# Nanobody design review: a helical face of an ABC transporter domain

The surface under review is a largely helical patch on an ABC transporter domain-containing protein, where polar and charged side chains lie among aliphatic ones. The binder is a 115-residue nanobody.

Target sequence: METIALNDLTIGYHHNCIAAHLQASLSAGTLTCLLGSNGMGKSTLLNTMSGALPPLGGTVDIAGKSIAAYSAKALAKQMSIVLTRPITVQQLCVNELVALGRYPYTDHWGRLTSHDETIVMESLSLVGMQAFSQRKVGTLSDGERQKVMIAKALAQQTPIILLDEPTAFLDFPSKIDMLKLLKHLAHRLQKTILLSTHDLAFALKMADNLWLMQAGKLHEGTPKQLADTGLLANYIHQKDVTFNPQTMEISYQSKVDI

Starting nanobody: EVQLVESGGGLVQTGDSLRLSCAASGSIFNDASLAWFRQAPGKQRELVARVFVLGLLEYADFAKVRFTISRDTAKQTVYLQMSSLRPEDTAVYYCAVLRGDRQYWGQGTQVTVSS

Predicted complex (target, then binder):
């Protein structure tokens, strides 16, 4: 059953249409990777799906209901988002920042329970940042801050998680660990997870489904389905890269400039 | 005060199975991370398995295939099902509860696996 859907969705800014008439959906229990060249509208799509940017046309629906009809608190129980924007809350301790993910569940007085505190600590443990709980956010590296922002989204306990380049600041082992965690969350807790990434090899290997933004259009399917249509090959063969659709392997052509 | 009582330990043969239980008073398990740890003679206490409030399970590498953690919310009990036991699994097994930033420990139950 679909959990979030794009219904004839047009995205852009004011009169500058980036992509029109998008039709796609995500299902519970799936990890989907959003692919596309820089400037093709990946972040615009994610911001539109989150409700931060109004669509130029069409709707984004959660369980058949437009996100425009949700209150901010109700939407925050359905969807969490991790963006790559700089964070200006440098004086907060890490555990306090992650605890902001519990806001949708606090009572009128905004008090955290023992349950909320446990979830905050578990979320930090899952991203490997539990030792940093009392550290000031302003002292974190970019990679550490990204992990903390993912922990905040985990603490929000939403069925839908949207992530904009969540591994961009992570070293290779941390990137693998993060993608394994996200896939595990999707499969075991039946979460709907959509992440954008430039790491095509990991997307082909780890994703259950792909969303490919190309030429103002959005194509959806499994990695195998998109390989069989030639769409992946067309996207990949843009520069110094070859793709074998039978093995799902990517080979980088060596470029020797002397 | 949280009281944790482990049971089900004992002496078994290599290849046997054993089920550990840990019971708690009240509803503490509903709001807490639940874990089994073990400590072999001369070694540090190490994680065996954990159930997160978030709904995930975590296993140490040695436990991933042979051990299963589970909980019964109605009975306020957490279990560790151990199969294909080896002499290297000989240790005191501890039930642990993480609630907020505090940890609570049981007294432990001895598991001894003979050759």
């Amino acid at each position: 059953m679909e959990t979030i859907a794009l219904n004839d969705l047009t995205i852009g800014y004011h009169h500058n249409c980036i992509a029109a008439h998008l039709q796609a959906s995500l299902s519970a229990g799936t990890l989907t990777c959003l692919l596309g060249s820089n400037g093709m509208g990946k972040s615009t799509l994610l911001n539109t799906m989150s409700g931060a940017l109004p669509p130029l046309g069409g709707t984004v629906d959660i369980a058949g209901k437009s996100i425009a009809a949700y209150s901010a608190k109700a939407l925050a129980k359905q969807m969490s988002i991790v963006l790559t924007r700089p964070i200006t809350v440098q004086q907060l301790c890490v555990n306090e920042l992650v605890a902001l993910g519990r806001y949708p569940y606090t009572d009128h007085w905004g008090r955290l329970t023992s349950h909320d505190e446990t979830i905050v600590m578990e979320s930090l443990s899952l991203v490997g940042m539990q030792a940093f709980s009392q550290r000031k956010v302003g002292t974190l590296s970019d990679g550490e801050r990204q992990k903390v922002m993912i922990a905040k989204a985990l603490a929000q306990q939403t069925p839908i998680i949207l992530l904009d380049e969540p591994t961009a600041f992570l070293d290779f082992p941390s990137k693998i660990d993060m993608l394994k965690l996200l896939k595990h969350l999707a499969h075991r807790l039946q979460k709907t997870i959509l992440l954008s990434t430039h790491d095509l090899a990991f997307a082909l290997k780890m994703a259950d489904n792909l969303w490919l933004m190309q030429a103002g259009k959005l194509h959806e399917g499994t990695p195998k389905q998109l390989a069989d249509t030639g769409l992946l090959a067309n996207y990949i063969h843009q520069k110094d890269v070859t793709f074998n659709p039978q093995t799902m392997e990517i080979s980088y052509q060596s470029k020797v400039d002397i | 005060e949280v009281q944790l009582v482990e049971s089900g330990g004992g002496l078994v043969q290599t290849g046997d199975s054993l089920r550990l239980s840990c019971a708690a008073s009240g509803s503490i398990f509903n709001d807490a991370s639940l874990a089994w740890f073990r400590q072999a003679p001369g070694k540090q206490r190490e994680l065996v398995a954990r159930v997160f409030v978030l709904g995930l399970l975590e296993y140490a590498d040695f436990a991933k295939v042979r051990f299963t953690i589970s909980r019964d919310t109605a009975k306020q009990t957490v279990y560790l099902q151990m199969s294909s036991l080896r002499p290297e699994d000989t240790a005191v097994y501890y039930c642990a509860v993480l609630r907020g930033d505090r940890q609570y420990w049981g007294q432990g139950t001895q598991v001894t696996v003979s050759s």

Numbering runs sequentially along each chain and follows no antibody scheme. Every structure and effect here is predicted, with no input from binding measurements. Each variant is built on the baseline, the best design up to that point, and compared with it. The starting nanobody has no dependable placement on the target.

## The binder's CDR loops

The sequence containing R50W, in CDR2, is predicted to bind more loosely. A flexible cation becomes a bulky aromatic, but neither version docks convincingly, so no contact explains the loss.

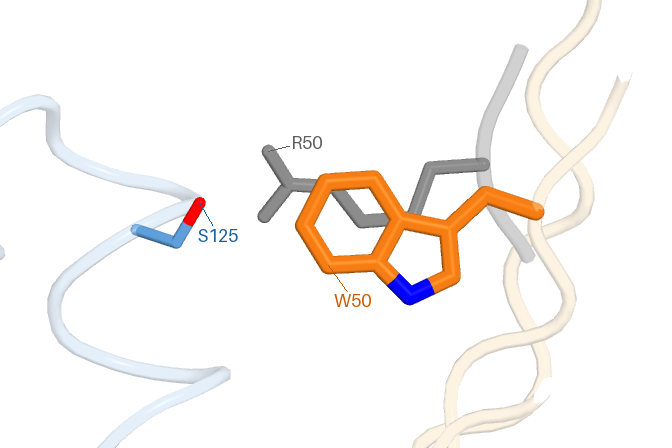
R50W near target S125, with the old side chain gray, the new one orange and target residues blue. These views use one predicted model apiece and draw its polar contacts as dashes; some don't hold up in repeat predictions, and the text doesn't count them.

The predicted effect of L54G in CDR2 with G100S in CDR3 is a reduction in binding. One loop loses a hydrophobic side chain and the other a flexible glycine. The complex remains unresolved, and the cost cannot be assigned to either.

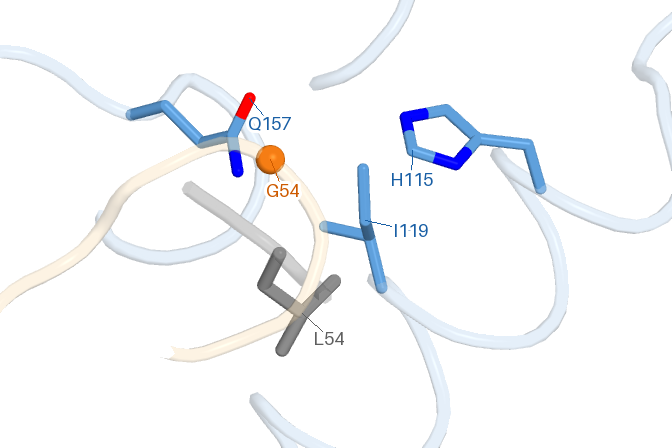
L54G with target H115, I119 and Q157, the old binder laid onto the new pose.

Under R50A and G55R, both in CDR2, the modelled interface becomes weaker. The pair moves a positive charge along the loop and removes a glycine, without producing a reliable binding mode.

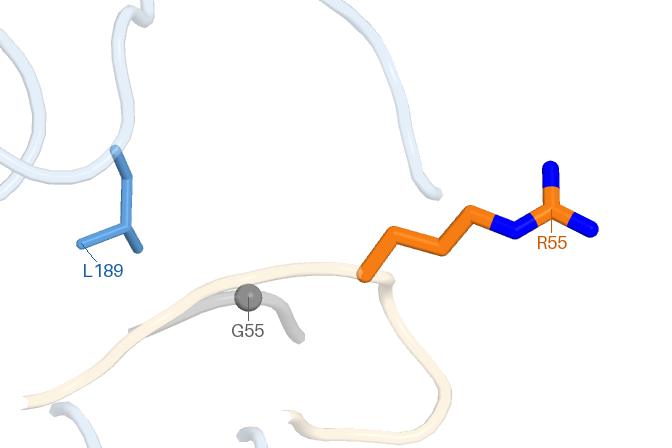
G55R beside target L189.

Introduced together, L54I in CDR2 and R99Y in CDR3 lower the predicted affinity. One moves a side-chain branch closer to the backbone, and the other trades charge for an aromatic ring. Docking is still too uncertain to suggest a cause.

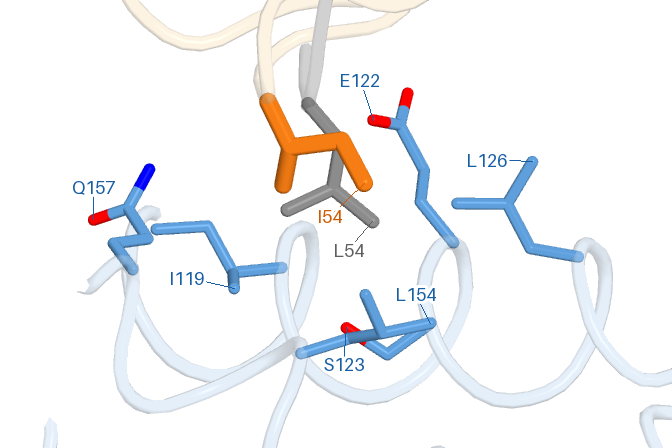
L54I among target I119, E122, S123, L126, L154 and Q157.

Under S33H in CDR1 and F52Y in CDR2, computed binding is worse. Both add polar bulk, and the nanobody again finds no settled position.

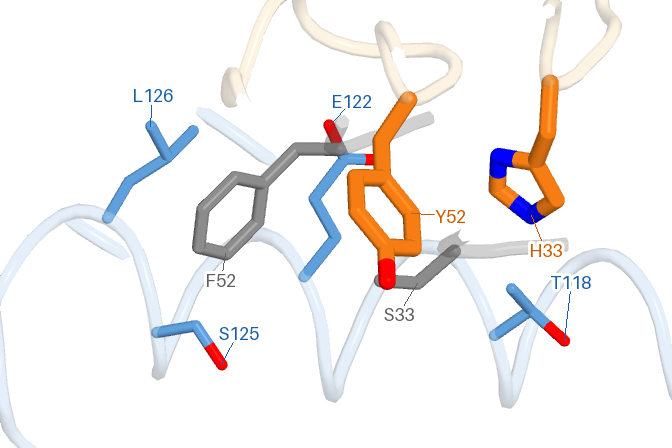
F52Y and S33H with target T118, E122, S125 and L126.

Against the baseline, R102G in CDR3 is predicted to be roughly equivalent. The glycine makes no consistent contact with the target, and removing the arginine appears to matter little. The starting sequence remains the baseline.

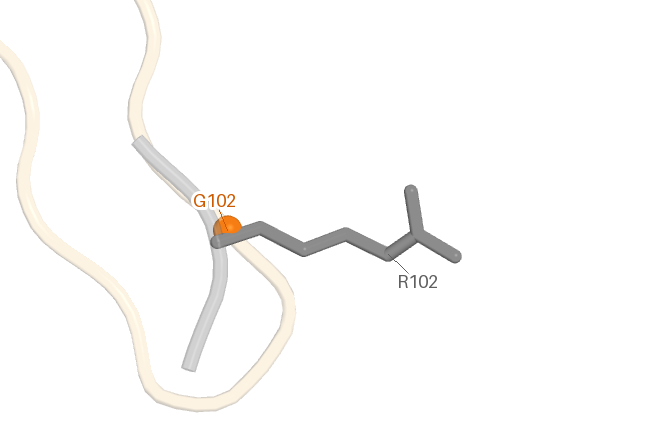
R102G, with no target residue close enough to draw.

## CDR2 and the helix around target E122

The sequence containing V53L, in CDR2, is predicted to bind far more tightly. Where the valine design has no defined placement, L53 rests against target H115, T118 and I119, and its backbone hydrogen-bonds to target E122. These residues share one face of a helix. Leucine reaches one carbon further than valine, which plausibly lets it cover their nonpolar surfaces and anchor the loop. V53L is carried forward.

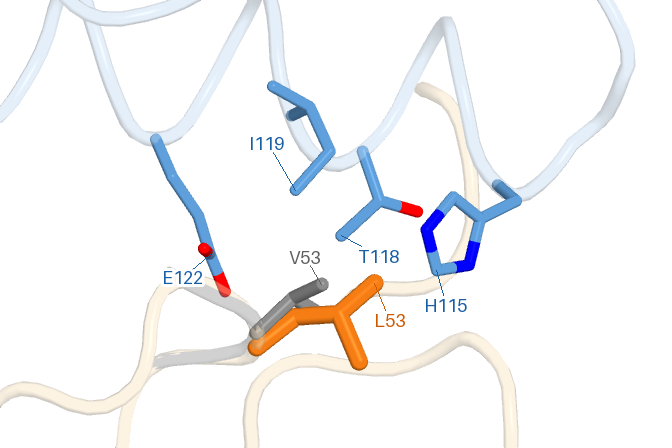
V53L against target H115, T118, I119 and E122.

The effect of F52Y alone on computed binding is about neutral. Either ring at this CDR2 position lies against target E122 and L126, and the added hydroxyl gains no new partner. The baseline keeps phenylalanine.

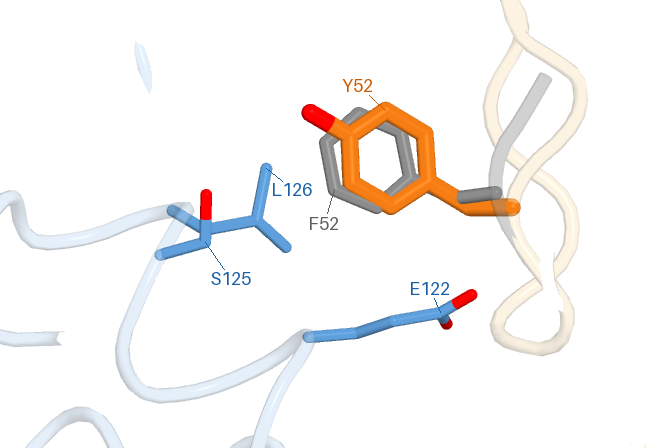
F52Y with target E122, S125 and L126.

Under F52Y combined with L57I, also in CDR2, the predicted interface becomes stronger. The ring keeps its contacts with target E122 and L126, while residue 57 only grazes target H184 as either leucine or isoleucine. Since F52Y alone is neutral, the gain probably comes from L57I or from the pairing, though the contacts do not show how. Both mutations enter the baseline.

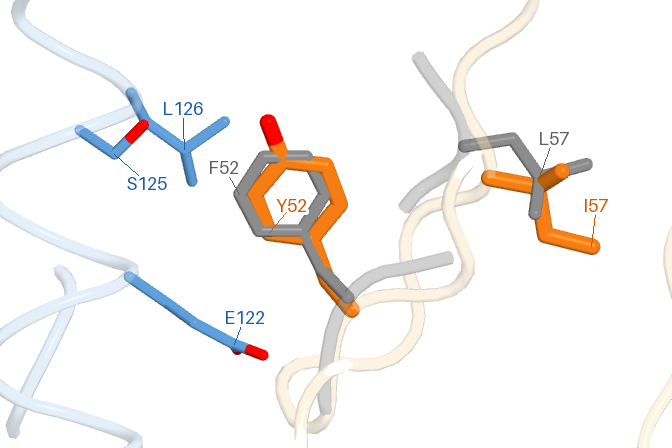
The F52Y and L57I variant, with target E122, S125 and L126.

## CDR1, CDR2 and CDR3 around target T118

Introduced together, L53F in CDR2 and G100R in CDR3 severely compromise predicted affinity. In the baseline, L53 covers target H115, T118 and I119, and the G100 backbone hydrogen-bonds to target T118. The variant no longer docks reliably. Both replacements add bulk close to the same threonine, so crowding is a reasonable inference, but either could be responsible.

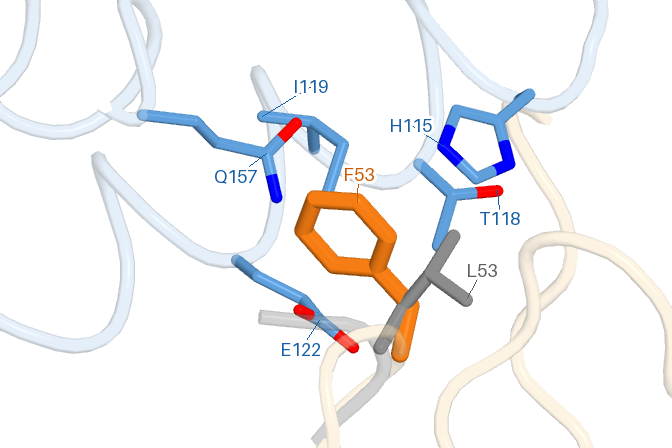
L53F with target H115, T118, I119, E122 and Q157, the variant laid onto the earlier design's pose.

Under A32G in CDR1, modelled binding is much worse. Alanine brushes target T118 and E122, whereas glycine brushes only T118, and the changes spread well beyond it. Binder N30 gains a backbone hydrogen bond to target H115, and binder L54 gains target S123 and L126. However, binder S33 loses target E122, Y52 loses L126, and L56 loses H184. The methyl group may matter mainly for holding CDR1 in shape, since glycine frees the backbone.

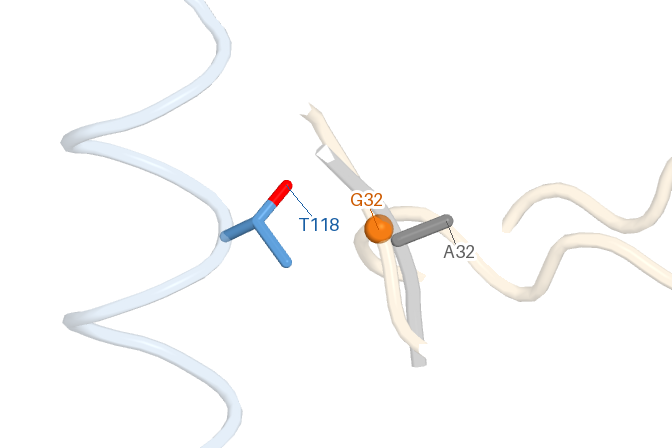
A32G beside target T118.

Against the baseline, R99Y with D101T, both in CDR3, is predicted to be about equivalent. Binder R99 only skims target S114 and T118, while tyrosine sits against S114. Binder D101 skims target M121, while threonine sits against E117. Elsewhere, binder L54 gains target S123 and binder L56 loses target H184. These exchanges seem to balance, suggesting that this pair of charges is dispensable. Neither mutation is retained.

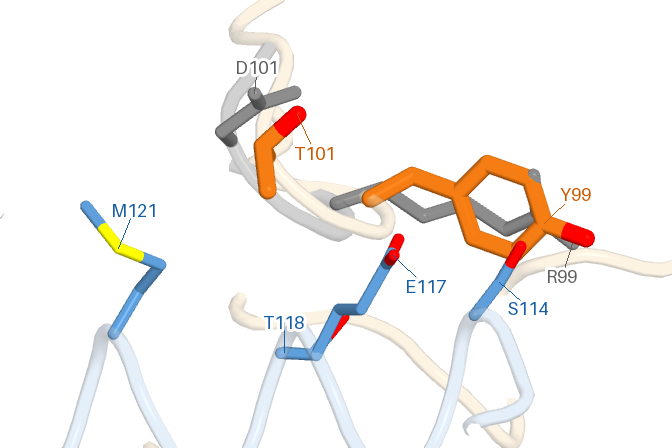
R99Y and D101T with target S114, E117, T118 and M121.

The sequence containing A32S in CDR1 and Y52G in CDR2 is predicted to bind more loosely. Serine loses alanine's light contact with target T118 and E122. Without its ring, residue 52 leaves target L126 and scarcely reaches E122. The nanobody shifts: its L54 meets target S123 and L126, and its G55 backbone bonds to E122. Meanwhile binder D31 loses its packing with target H115 and its backbone bond to T118, and binder S33 leaves E122. The new contacts apparently fail to compensate, though the two mutations cannot be separated.

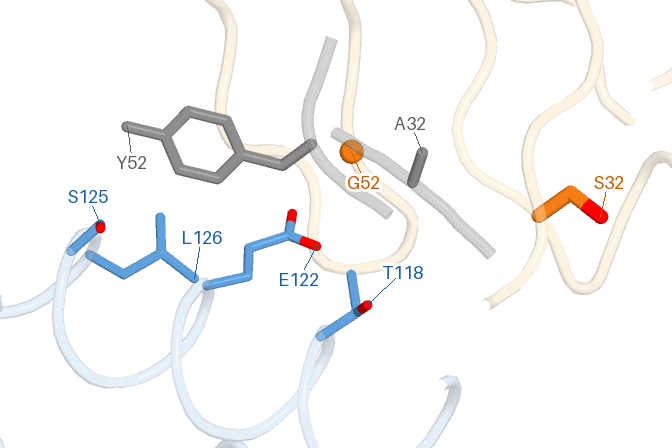
Y52G and A32S with target T118, E122, S125 and L126.

The predicted effect of L54V, in CDR2, is a large reduction in binding. Leucine nestles against target I119, E122 and Q157 and makes a backbone hydrogen bond to E122. With valine, the model loses its defined binding mode. A shorter side chain that branches next to the backbone probably cannot fill the same space. The earlier glycine and isoleucine variants fit a preference for leucine, although each carries a second mutation.

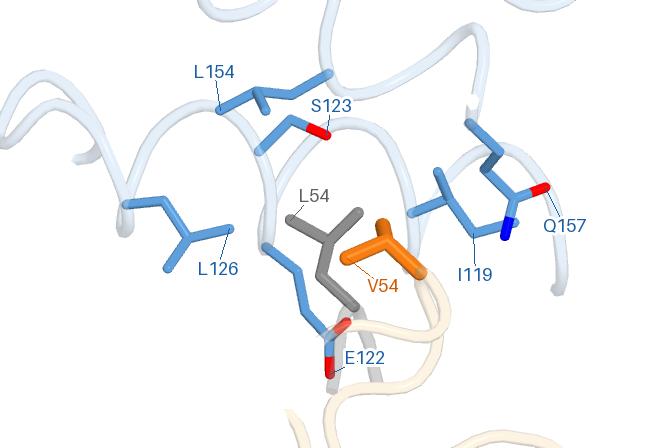
L54V among target I119, E122, S123, L126, L154 and Q157.

Under D31N in CDR1, the modelled interface becomes far weaker. Aspartate lies against target H115 and hydrogen-bonds to it, while its backbone bonds to target T118. The asparagine variant has no trustworthy placement. Asparagine is nearly the same size, but it lacks the charge and replaces an accepting oxygen with a donating amide nitrogen. The histidine therefore seems to favor a carboxylate partner.

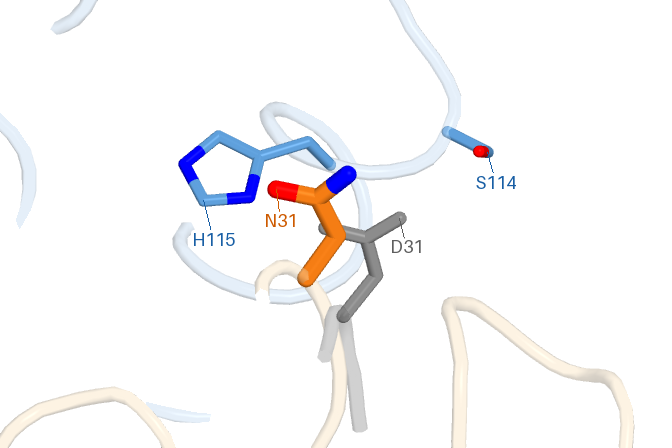
D31N with target S114 and H115.

Introduced together, Y52G in CDR2 and L98N in CDR3 sharply lower predicted affinity. The first removes the ring covering target E122 and L126, and the second puts a polar amide in place of a leucine that lightly touches target T118. No stable arrangement emerges. Both variants with G52 lose ground, which suggests a role for the ring without isolating it.

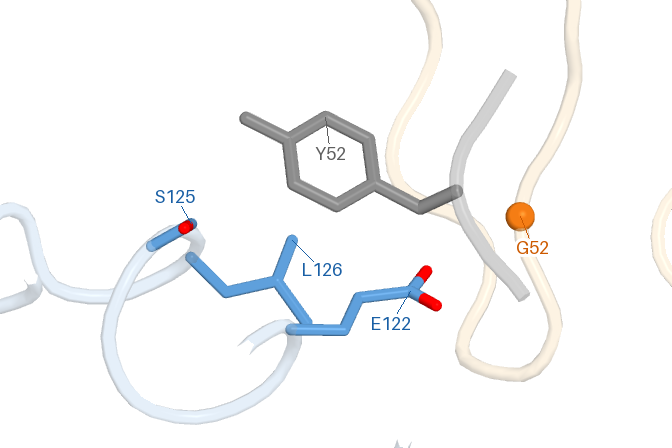
Y52G with target E122, S125 and L126.

Under S33G in CDR1 and L98F in CDR3, predicted binding is better. Serine lies against target E122, whereas glycine only brushes T118 and E122. Residue 98 stays at the fringe of target T118, and binder D101 now rests against target M121. A smaller residue in one loop and a larger one in the other may help the loops settle together, but that is conjecture and neither earns the credit alone. Both are carried forward.

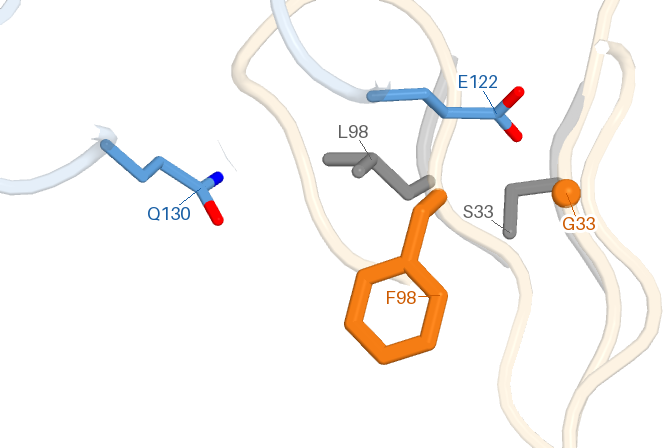
S33G and L98F with target E122 and Q130.

## The whole interface

The best design carries S33G, F52Y, V53L, L57I and L98F. It is predicted to bind far better than the starting nanobody, and its interface is modelled with confidence.

Final nanobody: EVQLVESGGGLVQTGDSLRLSCAASGSIFNDAGLAWFRQAPGKQRELVARVYLLGLIEYADFAKVRFTISRDTAKQTVYLQMSSLRPEDTAVYYCAVFRGDRQYWGQGTQVTVSS

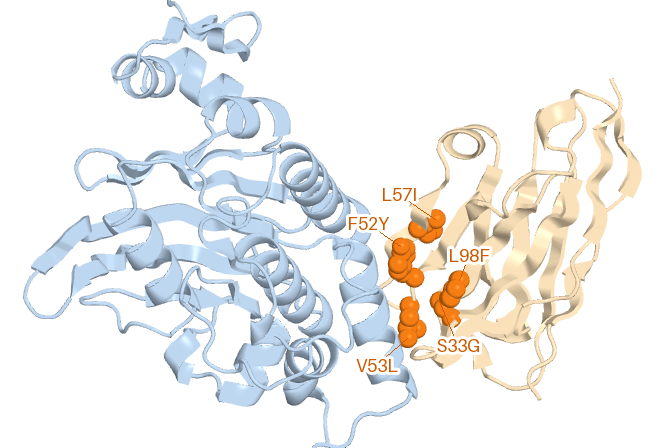
The final complex, with the target pale blue, the binder pale orange and side chains that differ from the start as orange spheres.

The predictions favor a hydrophobic CDR2 laid across the target helix that runs through H115, T118, I119, E122 and L126. Binder positions 53 and 54 both favor leucine, which provides nonpolar contact around target I119 while both backbones hydrogen-bond to E122. An aromatic ring at 52 covers target E122 and L126. Binder L56, never varied, extends the hydrophobic contact to target L126, H184, L185 and L189.

Polar contacts hold the helix near its start. The predictions favor aspartate at binder 31 facing target H115, with the backbones of D31 and G100 bonding to target T118. Binder R99 hydrogen-bonds to target S114 and D101 meets M121, although those two positions tolerate joint replacement in an earlier baseline. Away from the main contacts, the models favor keeping A32, I57 alongside Y52, and G33 together with F98.

The clearest predicted liabilities are valine at 53 or 54, asparagine at 31 and glycine at 32. Removing the ring at 52 and adding bulk at 53 and 100 also look unfavorable, though that evidence comes only from paired mutations.